Antibody Fv mutants against an Archaeoglobaceae CGGC domain-containing protein

Target sequence: MVKALIICCEKIRDRVCIGCERCLTAARERLGNFEKFDKVDIVGILGCGGCPGFVIPRLKLYKKWIEGFDDFDVVFIGNCIKAATSMGGCPMNLDKLVETVKNFTNKEVIVGTHPW

Starting Fv: VH: EVQLVESGGGLVQPGGSLRLSCAASGFTFSTFWMNWVRQAPGKGLEWVGEIATPLNKGTTHYAESVKGRFTISRDDSKNSLYLQMNSLKTEDTAVYYCARDPKGYYTTTSDNYNEAPWGQGTTVTVSS VL: DIVMTQTPLSLSVTPGQPASISCKSSQSLLKRYSPNRLNWVLQKPGQSPQRLIYEASNRDSGVPDRFSGSGSGTDFTLKISRVEAEDVGVYYCMQTLRRFTFGQGTKLEIK

Backbone model:
Amino acid sequence: MVKALIICCEKIRDRVCIGCERCLTAARERLGNFEKFDKVDIVGILGCGGCPGFVIPRLKLYKKWIEGFDDFDVVFIGNCIKAATSMGGCPMNLDKLVETVKNFTNKEVIVGTHPW
Amino acid sequence: EVQLVESGGGLVQPGGSLRLSCAASGFTFSTFWMNWVRQAPGKGLEWVGEIATPLNKGTTHYAESVKGRFTISRDDSKNSLYLQMNSLKTEDTAVYYCARDPKGYYTTTSDNYNEAPWGQGTTVTVSS
Amino acid sequence: DIVMTQTPLSLSVTPGQPASISCKSSQSLLKRYSPNRLNWVLQKPGQSPQRLIYEASNRDSGVPDRFSGSGSGTDFTLKISRVEAEDVGVYYCMQTLRRFTFGQGTKLEIK
Repeated sequence: MVKALIICCEKIRDRVCIGCERCLTAARERLGNFEKFDKVDIVGILGCGGCPGFVIPRLKLYKKWIEGFDDFDVVFIGNCIKAATSMGGCPMNLDKLVETVKNFTNKEVIVGTHPW
Repeated sequence: EVQLVESGGGLVQPGGSLRLSCAASGFTFSTFWMNWVRQAPGKGLEWVGEIATPLNKGTTHYAESVKGRFTISRDDSKNSLYLQMNSLKTEDTAVYYCARDPKGYYTTTSDNYNEAPWGQGTTVTVSS
Repeated sequence: DIVMTQTPLSLSVTPGQPASISCKSSQSLLKRYSPNRLNWVLQKPGQSPQRLIYEASNRDSGVPDRFSGSGSGTDFTLKISRVEAEDVGVYYCMQTLRRFTFGQGTKLEIK
């Protein structure tokens, strides 16, 4: 069992990708970047905080909100953020985001979720 | 560029032991499952076993023909994969290859995930 | 274990003629919304194996376009539109869905 936190793009969430359904389906059925885990427990899906990206403040709020219950093992950067940084108007540098989140959380950070 | 270099092969008598090494470079080793594959002289390719990433708790699985005799381990700080072979049999004579599992997880956007090079292998001969 | 069955096991071809190799798996190599977990690997005489095709139909970098892979689920085919002398060797299909397994190999020779 792995406890996963997903970070998504607030501009794509519920405009293109409705309900984060693809990430939830991929985790439940162990597709894409979830395939090599025996079971995935998604403990939260956080928005990026809007442009230009406020991911660290959002992570701080999340950790305070759960108050140490059910902490996460790994962070996934959603496909929506991959798309926004590569083809959309998102100013974030994806490699720097991964490094920053890894340094802040001391957890592995996986880029991408579902395979479609 | 992804590279895998096997070493540690040699001649050993039945019942003996050998430890093979695989040096990895050009990719984030800790995010990939790794495999051992072998090829007996004049025969086809045969899977030997696999080891998961640290995030997957380094779980291992083995082919029935080697289970209980072979142990796979990894040292992610050295980008190295190992195969400890004990109680060797003449049937274990083969060229041994390490292989990166195409199923890993990405930690950077510059990931070379689709590369799948094979090394030259290391030869193990088990003979009286 | 997922059993991979190749046919034919040996193939002798006049240069310039097409070749076709079939690979059948005992279980589907396709998951919903995921590519087929099937690779084609060539081992030339005296050399290590080299991947030619991944995910059933994608050519690796540097692989000539005369090589093509097709099929889905349990039935897969590797085709060489015009065989050249450099194509000799043993071709293996390989599944990567679970605990790699390989077909028996198809030895390709020039007539």

The target was a CGGC domain-containing protein from Archaeoglobaceae, or possibly one domain of it. The site included a charged stretch from Glu29 to Asp38, a hydrophobic surface around Phe37, Val74 and Ile110, the strand from Glu108 to Val111, the helix bearing Leu94 and Asp95, and the terminal Pro115 and Trp116. Target residues carry no prefix, while H: and L: mark the binder's heavy and light chains, each numbered sequentially. All structures and outcomes here were predicted, and none rests on a binding measurement.

Mutant 1. Changing L:Arg32 to Trp was predicted to impair binding relative to the starting design. In CDR-L1, the arginine had formed a salt bridge with Glu29, and with tryptophan the Fv could not be placed reliably. A bulky neutral ring cannot replace that charge pairing, which probably accounted for the loss.

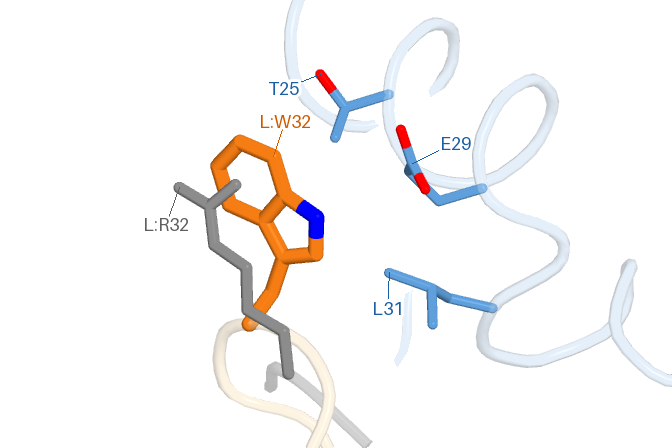
L:Arg32 to Trp near Thr25, Glu29 and Leu31, with the old side chain gray, the new one orange and target residues blue. Each close-up shows one of several predicted models, with close polar atoms joined by dashes; only those that persist from model to model count as bonds in the text.

Mutant 2. With L:Ser34 to Leu, predicted affinity was lower. This CDR-L1 serine had only grazed Pro115, and the mutant gave no dependable model of the complex. Leucine may have been a poor match for the polar groups nearby, the Gly32 backbone and the Glu35 carboxylate.

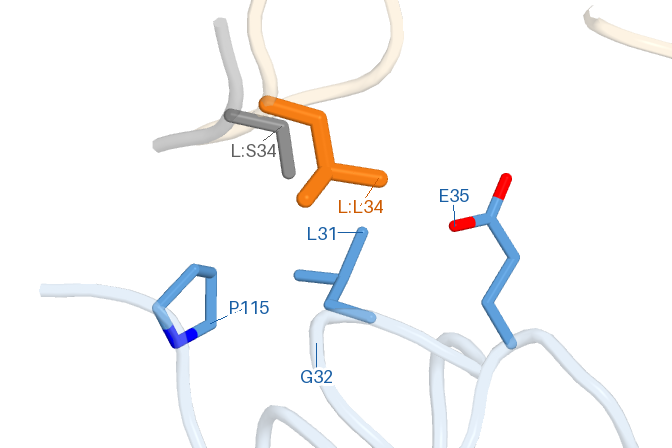
L:Ser34 to Leu beside Leu31, Gly32, Glu35 and Pro115.

Mutant 3. The CDR-H3 pair H:Gly104 to Asn and H:Thr107 to Ile underperformed in silico. The glycine had made no lasting contact, and the threonine had lightly touched Val98, Glu108, Val109 and Val111. The mutant's placement was uncertain, and such marginal contacts did not explain the result.

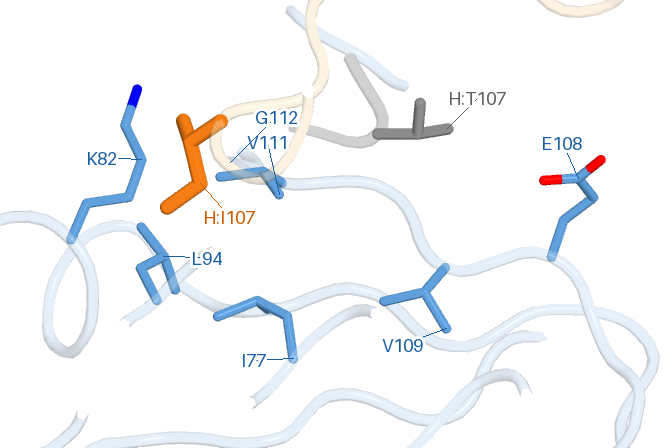
H:Thr107 to Ile, overlaid on the earlier design's pose, near Leu94, Glu108, Val109 and Val111.

Mutant 4. Computed binding went down with H:Asp101 to Gly. The aspartate in CDR-H3 had formed a salt bridge with Lys36, and no trustworthy pose emerged without it. Glycine removed the negative charge and may also have loosened the loop.

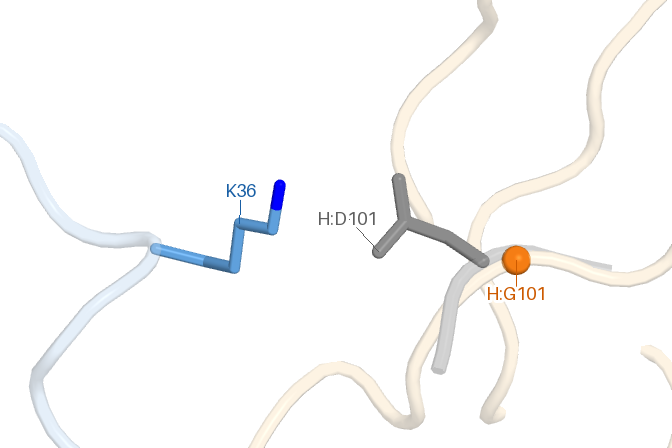
H:Asp101 to Gly beside Lys36, with the mutant laid onto the earlier design's pose.

Mutant 5. Together, H:Trp33 to Asp, H:Gly104 to Ile and H:Tyr105 to Met left predicted affinity about the same. The CDR-H1 tryptophan had rested against Lys36, and aspartate kept that contact while adding a salt bridge. H:Ile104 also reached Lys36, and H:Met105 retained the tyrosine's contact with Ile110 and extended to Asn33. These gains may have been offset by giving up two aromatic rings. The starting Fv remained the best design so far.

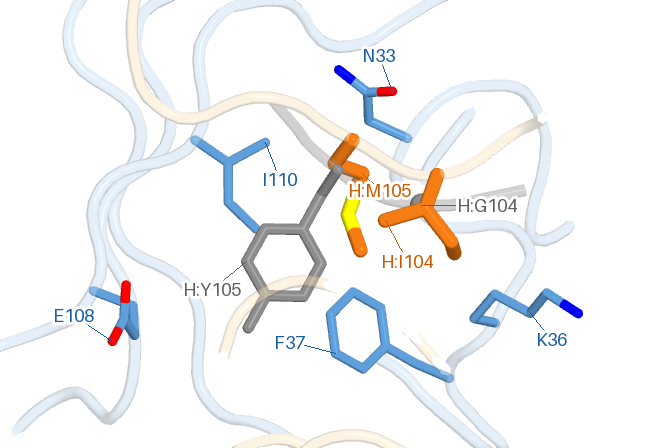
H:Tyr105 to Met and H:Gly104 to Ile among Asn33, Lys36, Phe37, Glu108 and Ile110.

Mutant 6. The mutation H:Ser30 to Arg was predicted to improve binding. Serine in CDR-H1 had scarcely reached Glu108, whereas the longer arginine lay against it and formed a salt bridge. That pairing apparently outweighed the cost of bringing a positive charge close to Lys102. The mutation was carried forward.

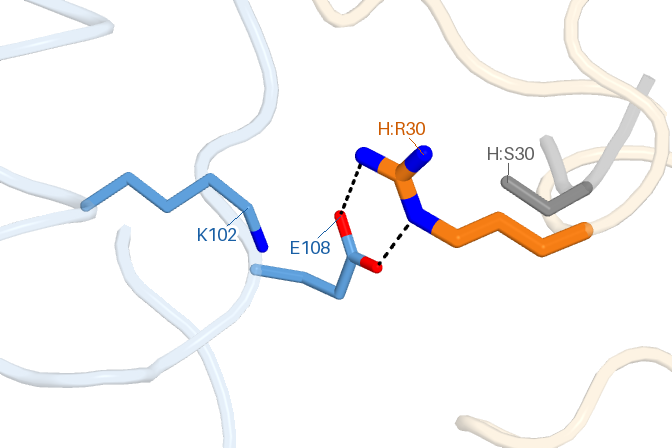
H:Ser30 to Arg with Lys102 and Glu108.

Mutant 7. Combining H:Lys103 to Val with L:Ser34 to Gln outperformed mutant 6 in silico. Valine in CDR-H3 leaned on Lys36 as the lysine had, but without a like charge. Where serine had made no steady contact, glutamine packed against Leu31 and Pro115 and hydrogen-bonded to Glu35 and the Gly32 backbone. Its amide could satisfy polar groups that the leucine of mutant 2 could not. Elsewhere, H:Trp33 gained a hydrogen bond to the Lys36 backbone, and H:Leu55 and H:Tyr105 settled against Glu108. Either mutation could have contributed, and both were kept.

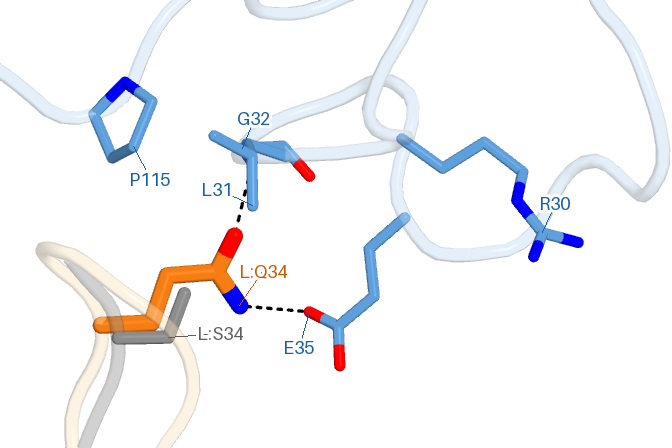
L:Ser34 to Gln among Arg30, Leu31, Gly32, Glu35 and Pro115.

Mutant 8. After H:Arg30 to Gly and L:Gln34 to Arg, computed binding went down sharply from mutant 7. Glycine could not supply the salt bridge to Glu108, and arginine replaced an amide that had fitted against Gly32 and Glu35. No reliable complex was obtained, so the damage could not be divided between them. A positive charge near Glu35 was evidently not enough to rescue the pair.

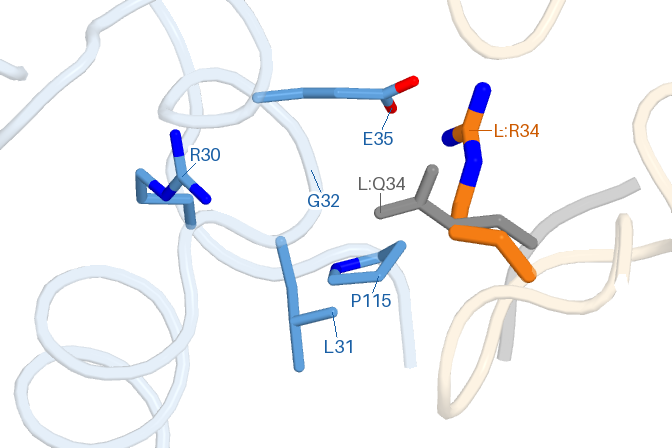
L:Gln34 to Arg among Arg30, Leu31, Gly32, Glu35 and Pro115.

Mutant 9. With H:Trp33 to Asn and H:Thr107 to Val, predicted affinity was higher than for mutant 7. Asparagine only brushed Lys36, giving up the tryptophan's packing and hydrogen bond, and valine made the same faint contacts as threonine. The gains appeared elsewhere: H:Asp101 packed against Lys36, the L:Thr96 backbone hydrogen-bonded to that lysine, and the H:Tyr106 backbone bonded to Asn33. A smaller residue at H:33 may have let neighbouring loops close in, although neither mutation was tested alone. Both entered the best design so far.

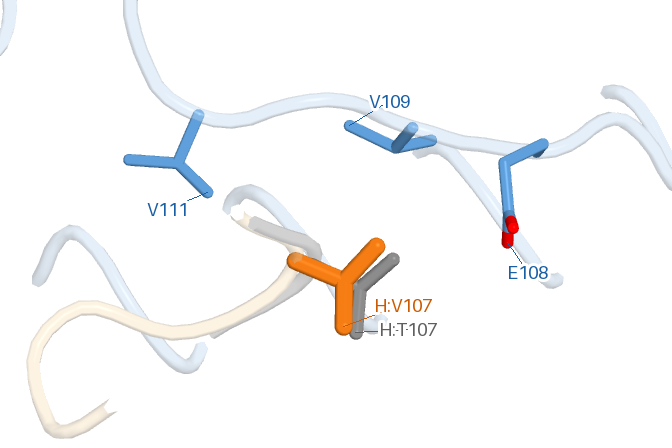
H:Thr107 to Val beside Glu108, Val109 and Val111.

Mutant 10. The CDR-H2 mutations H:Pro54 to Lys and H:Asn56 to Val ranked far lower than mutant 9. The proline had no regular partner on the target, but the asparagine had hydrogen-bonded to the Lys36 backbone and rested on Phe37. The mutant could not be positioned with confidence. Valine's side chain cannot form that bond, and losing proline may also have altered the loop's shape.

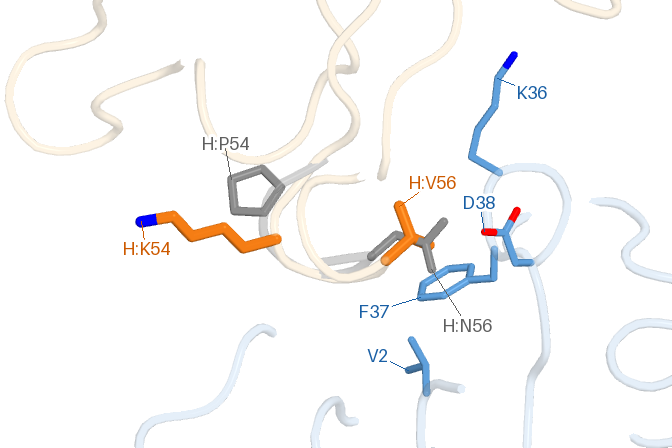
H:Asn56 to Val and H:Pro54 to Lys near Val2, Lys36, Phe37 and Asp38.

Mutant 11. Pairing H:Asn56 to Val with L:Arg99 to Gly was predicted to impair binding severely. Valine still lay on Phe37, but the hydrogen bond to the Lys36 backbone disappeared, as did the packing of H:Asp101 against Lys36. Position L:99 in CDR-L3 made no steady contact with either residue. The visible losses suggested a weaker hold on Lys36, though an indirect effect of the glycine remained possible.

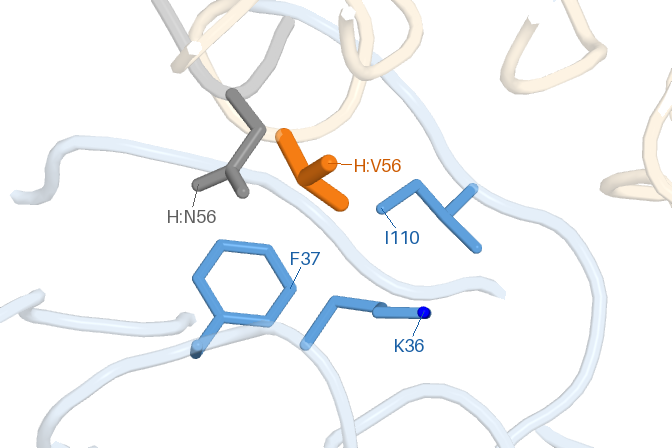
H:Asn56 to Val near Lys36, Phe37 and Ile110, with the old binder laid onto the new pose.

Mutant 12. H:Asn56 to Val together with H:Gly58 to Tyr underperformed in silico. Valine again kept the Phe37 contact without the backbone hydrogen bond, and the CDR-H2 tyrosine, like the glycine before it, found no stable partner. Glu108 gained packing from H:Val107 but lost it from H:Leu55. Valine at H:56 had now ranked lower with three different companions, which implicated the lost amide without isolating it. Mutant 9 remained the best design so far.

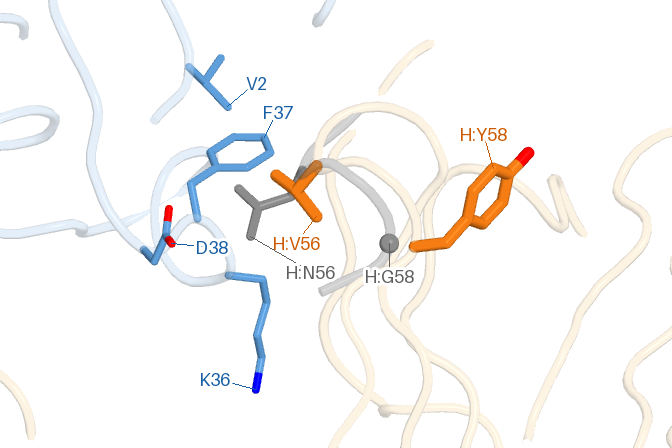
H:Asn56 to Val and H:Gly58 to Tyr near Val2, Lys36, Phe37 and Asp38.

Mutant 13. With H:Tyr106 to Thr, H:Asn114 to Pro and L:Arg99 to Gly, computed binding went up. The CDR-H3 tyrosine had bonded to Asn33 and the Val111 backbone through its main chain alone. Threonine preserved those bonds, and its short side chain placed a hydroxyl where it could bond to the same partners. Neither H:114, also in CDR-H3, nor L:99 engaged the target before or after. The threonine offered the most visible explanation, but the others may have affected loop shape. All three were kept.

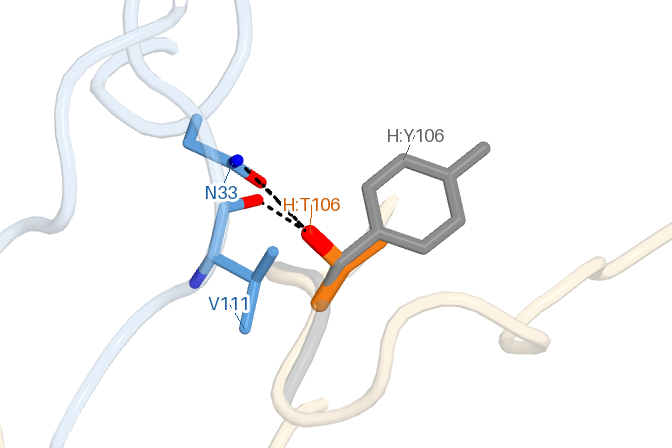
H:Tyr106 to Thr with Asn33 and Val111.

Mutant 14. For H:Tyr105 to Trp plus L:Arg37 to Gln, predicted affinity was much lower than for mutant 13. The tyrosine had nestled against Phe37, Glu108 and Ile110 and hydrogen-bonded to Glu108, while the CDR-L1 arginine had formed a salt bridge with Glu35. No convincing binding mode remained. Tryptophan may have been too large for the space, and neutral glutamine could not maintain the charge pair; either could have caused the drop.

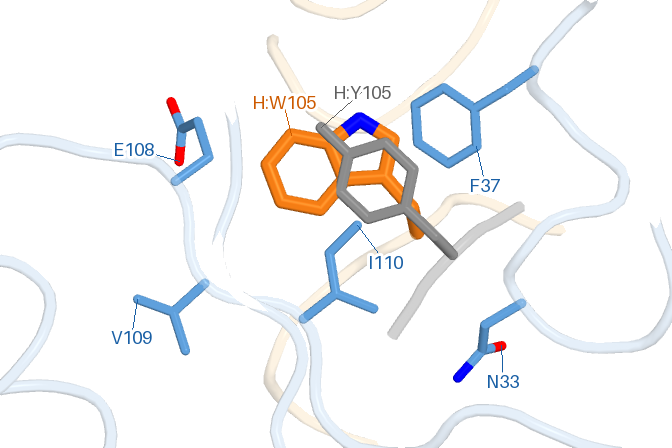
H:Tyr105 to Trp among Asn33, Phe37, Glu108, Val109 and Ile110.

Mutant 15. The combination of H:Val103 to Ser and L:Arg32 to Asn ranked lower than mutant 13. Serine still touched Lys36 but lost the valine's packing against Glu35. Asparagine gave up the salt bridge to Glu29 and merely skimmed Leu31, and L:Gln34 lost its hydrogen bond to Glu35. As in mutant 1, removing the charge at L:32 probably hurt, although the smaller residue at H:103 may have shared the blame.

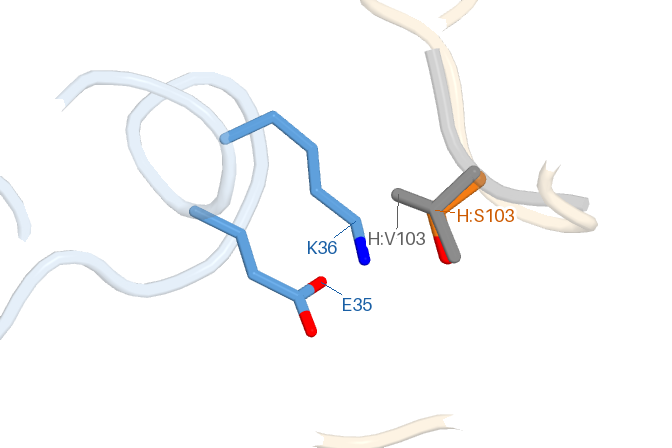
H:Val103 to Ser beside Glu35 and Lys36.

The best design overall was mutant 13, which ranked far higher than the start and had a confidently predicted interface. It carried H:Ser30 to Arg, H:Trp33 to Asn, H:Lys103 to Val, H:Tyr106 to Thr, H:Thr107 to Val, H:Asn114 to Pro, L:Ser34 to Gln and L:Arg99 to Gly.

Final Fv: VH: EVQLVESGGGLVQPGGSLRLSCAASGFTFRTFNMNWVRQAPGKGLEWVGEIATPLNKGTTHYAESVKGRFTISRDDSKNSLYLQMNSLKTEDTAVYYCARDPVGYTVTTSDNYPEAPWGQGTTVTVSS VL: DIVMTQTPLSLSVTPGQPASISCKSSQSLLKRYQPNRLNWVLQKPGQSPQRLIYEASNRDSGVPDRFSGSGSGTDFTLKISRVEAEDVGVYYCMQTLRGFTFGQGTKLEIK

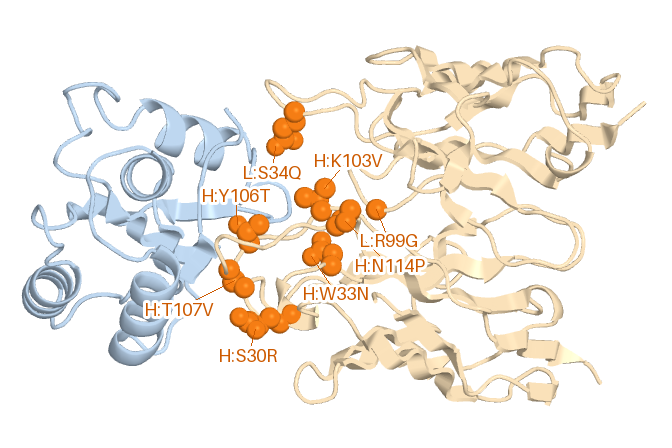
The whole final complex, with the target pale blue, the binder pale orange and side chains that differ from the start as orange spheres.

The predictions favored a binder that met the site's charges with opposite ones: arginines at L:32 for Glu29, L:37 for Glu35 and H:30 for Glu108, and aspartate at H:101 for Lys36. Single mutations supported this at L:32, H:30 and H:101, whereas L:37 was changed only in combination.

They also favored neutral polar side chains of the right length to reach the target's backbone, namely glutamine at L:34 for Gly32 and threonine at H:106 for Val111. Asparagine was preferred to valine at H:56, although in the final model it showed only its packing on Phe37. Valine suited H:103 beside Glu35 and Lys36, tyrosine suited H:105 against Phe37 and Ile110, and H:33 did not need a large ring. These preferences came from combined mutations and were less certain. H:Leu55, H:Thr109, L:Lys31, L:Tyr33 and the backbone of L:Thr96 and L:Leu97 completed the interface but were never varied.

The predictions argued against removing the salt bridges, putting leucine or arginine at L:34, or trading the H:56 amide for valine. Extra bulk also called for caution, since tryptophan at H:105, isoleucine at H:107 and tyrosine at H:58 each appeared only in a lower-ranked combination.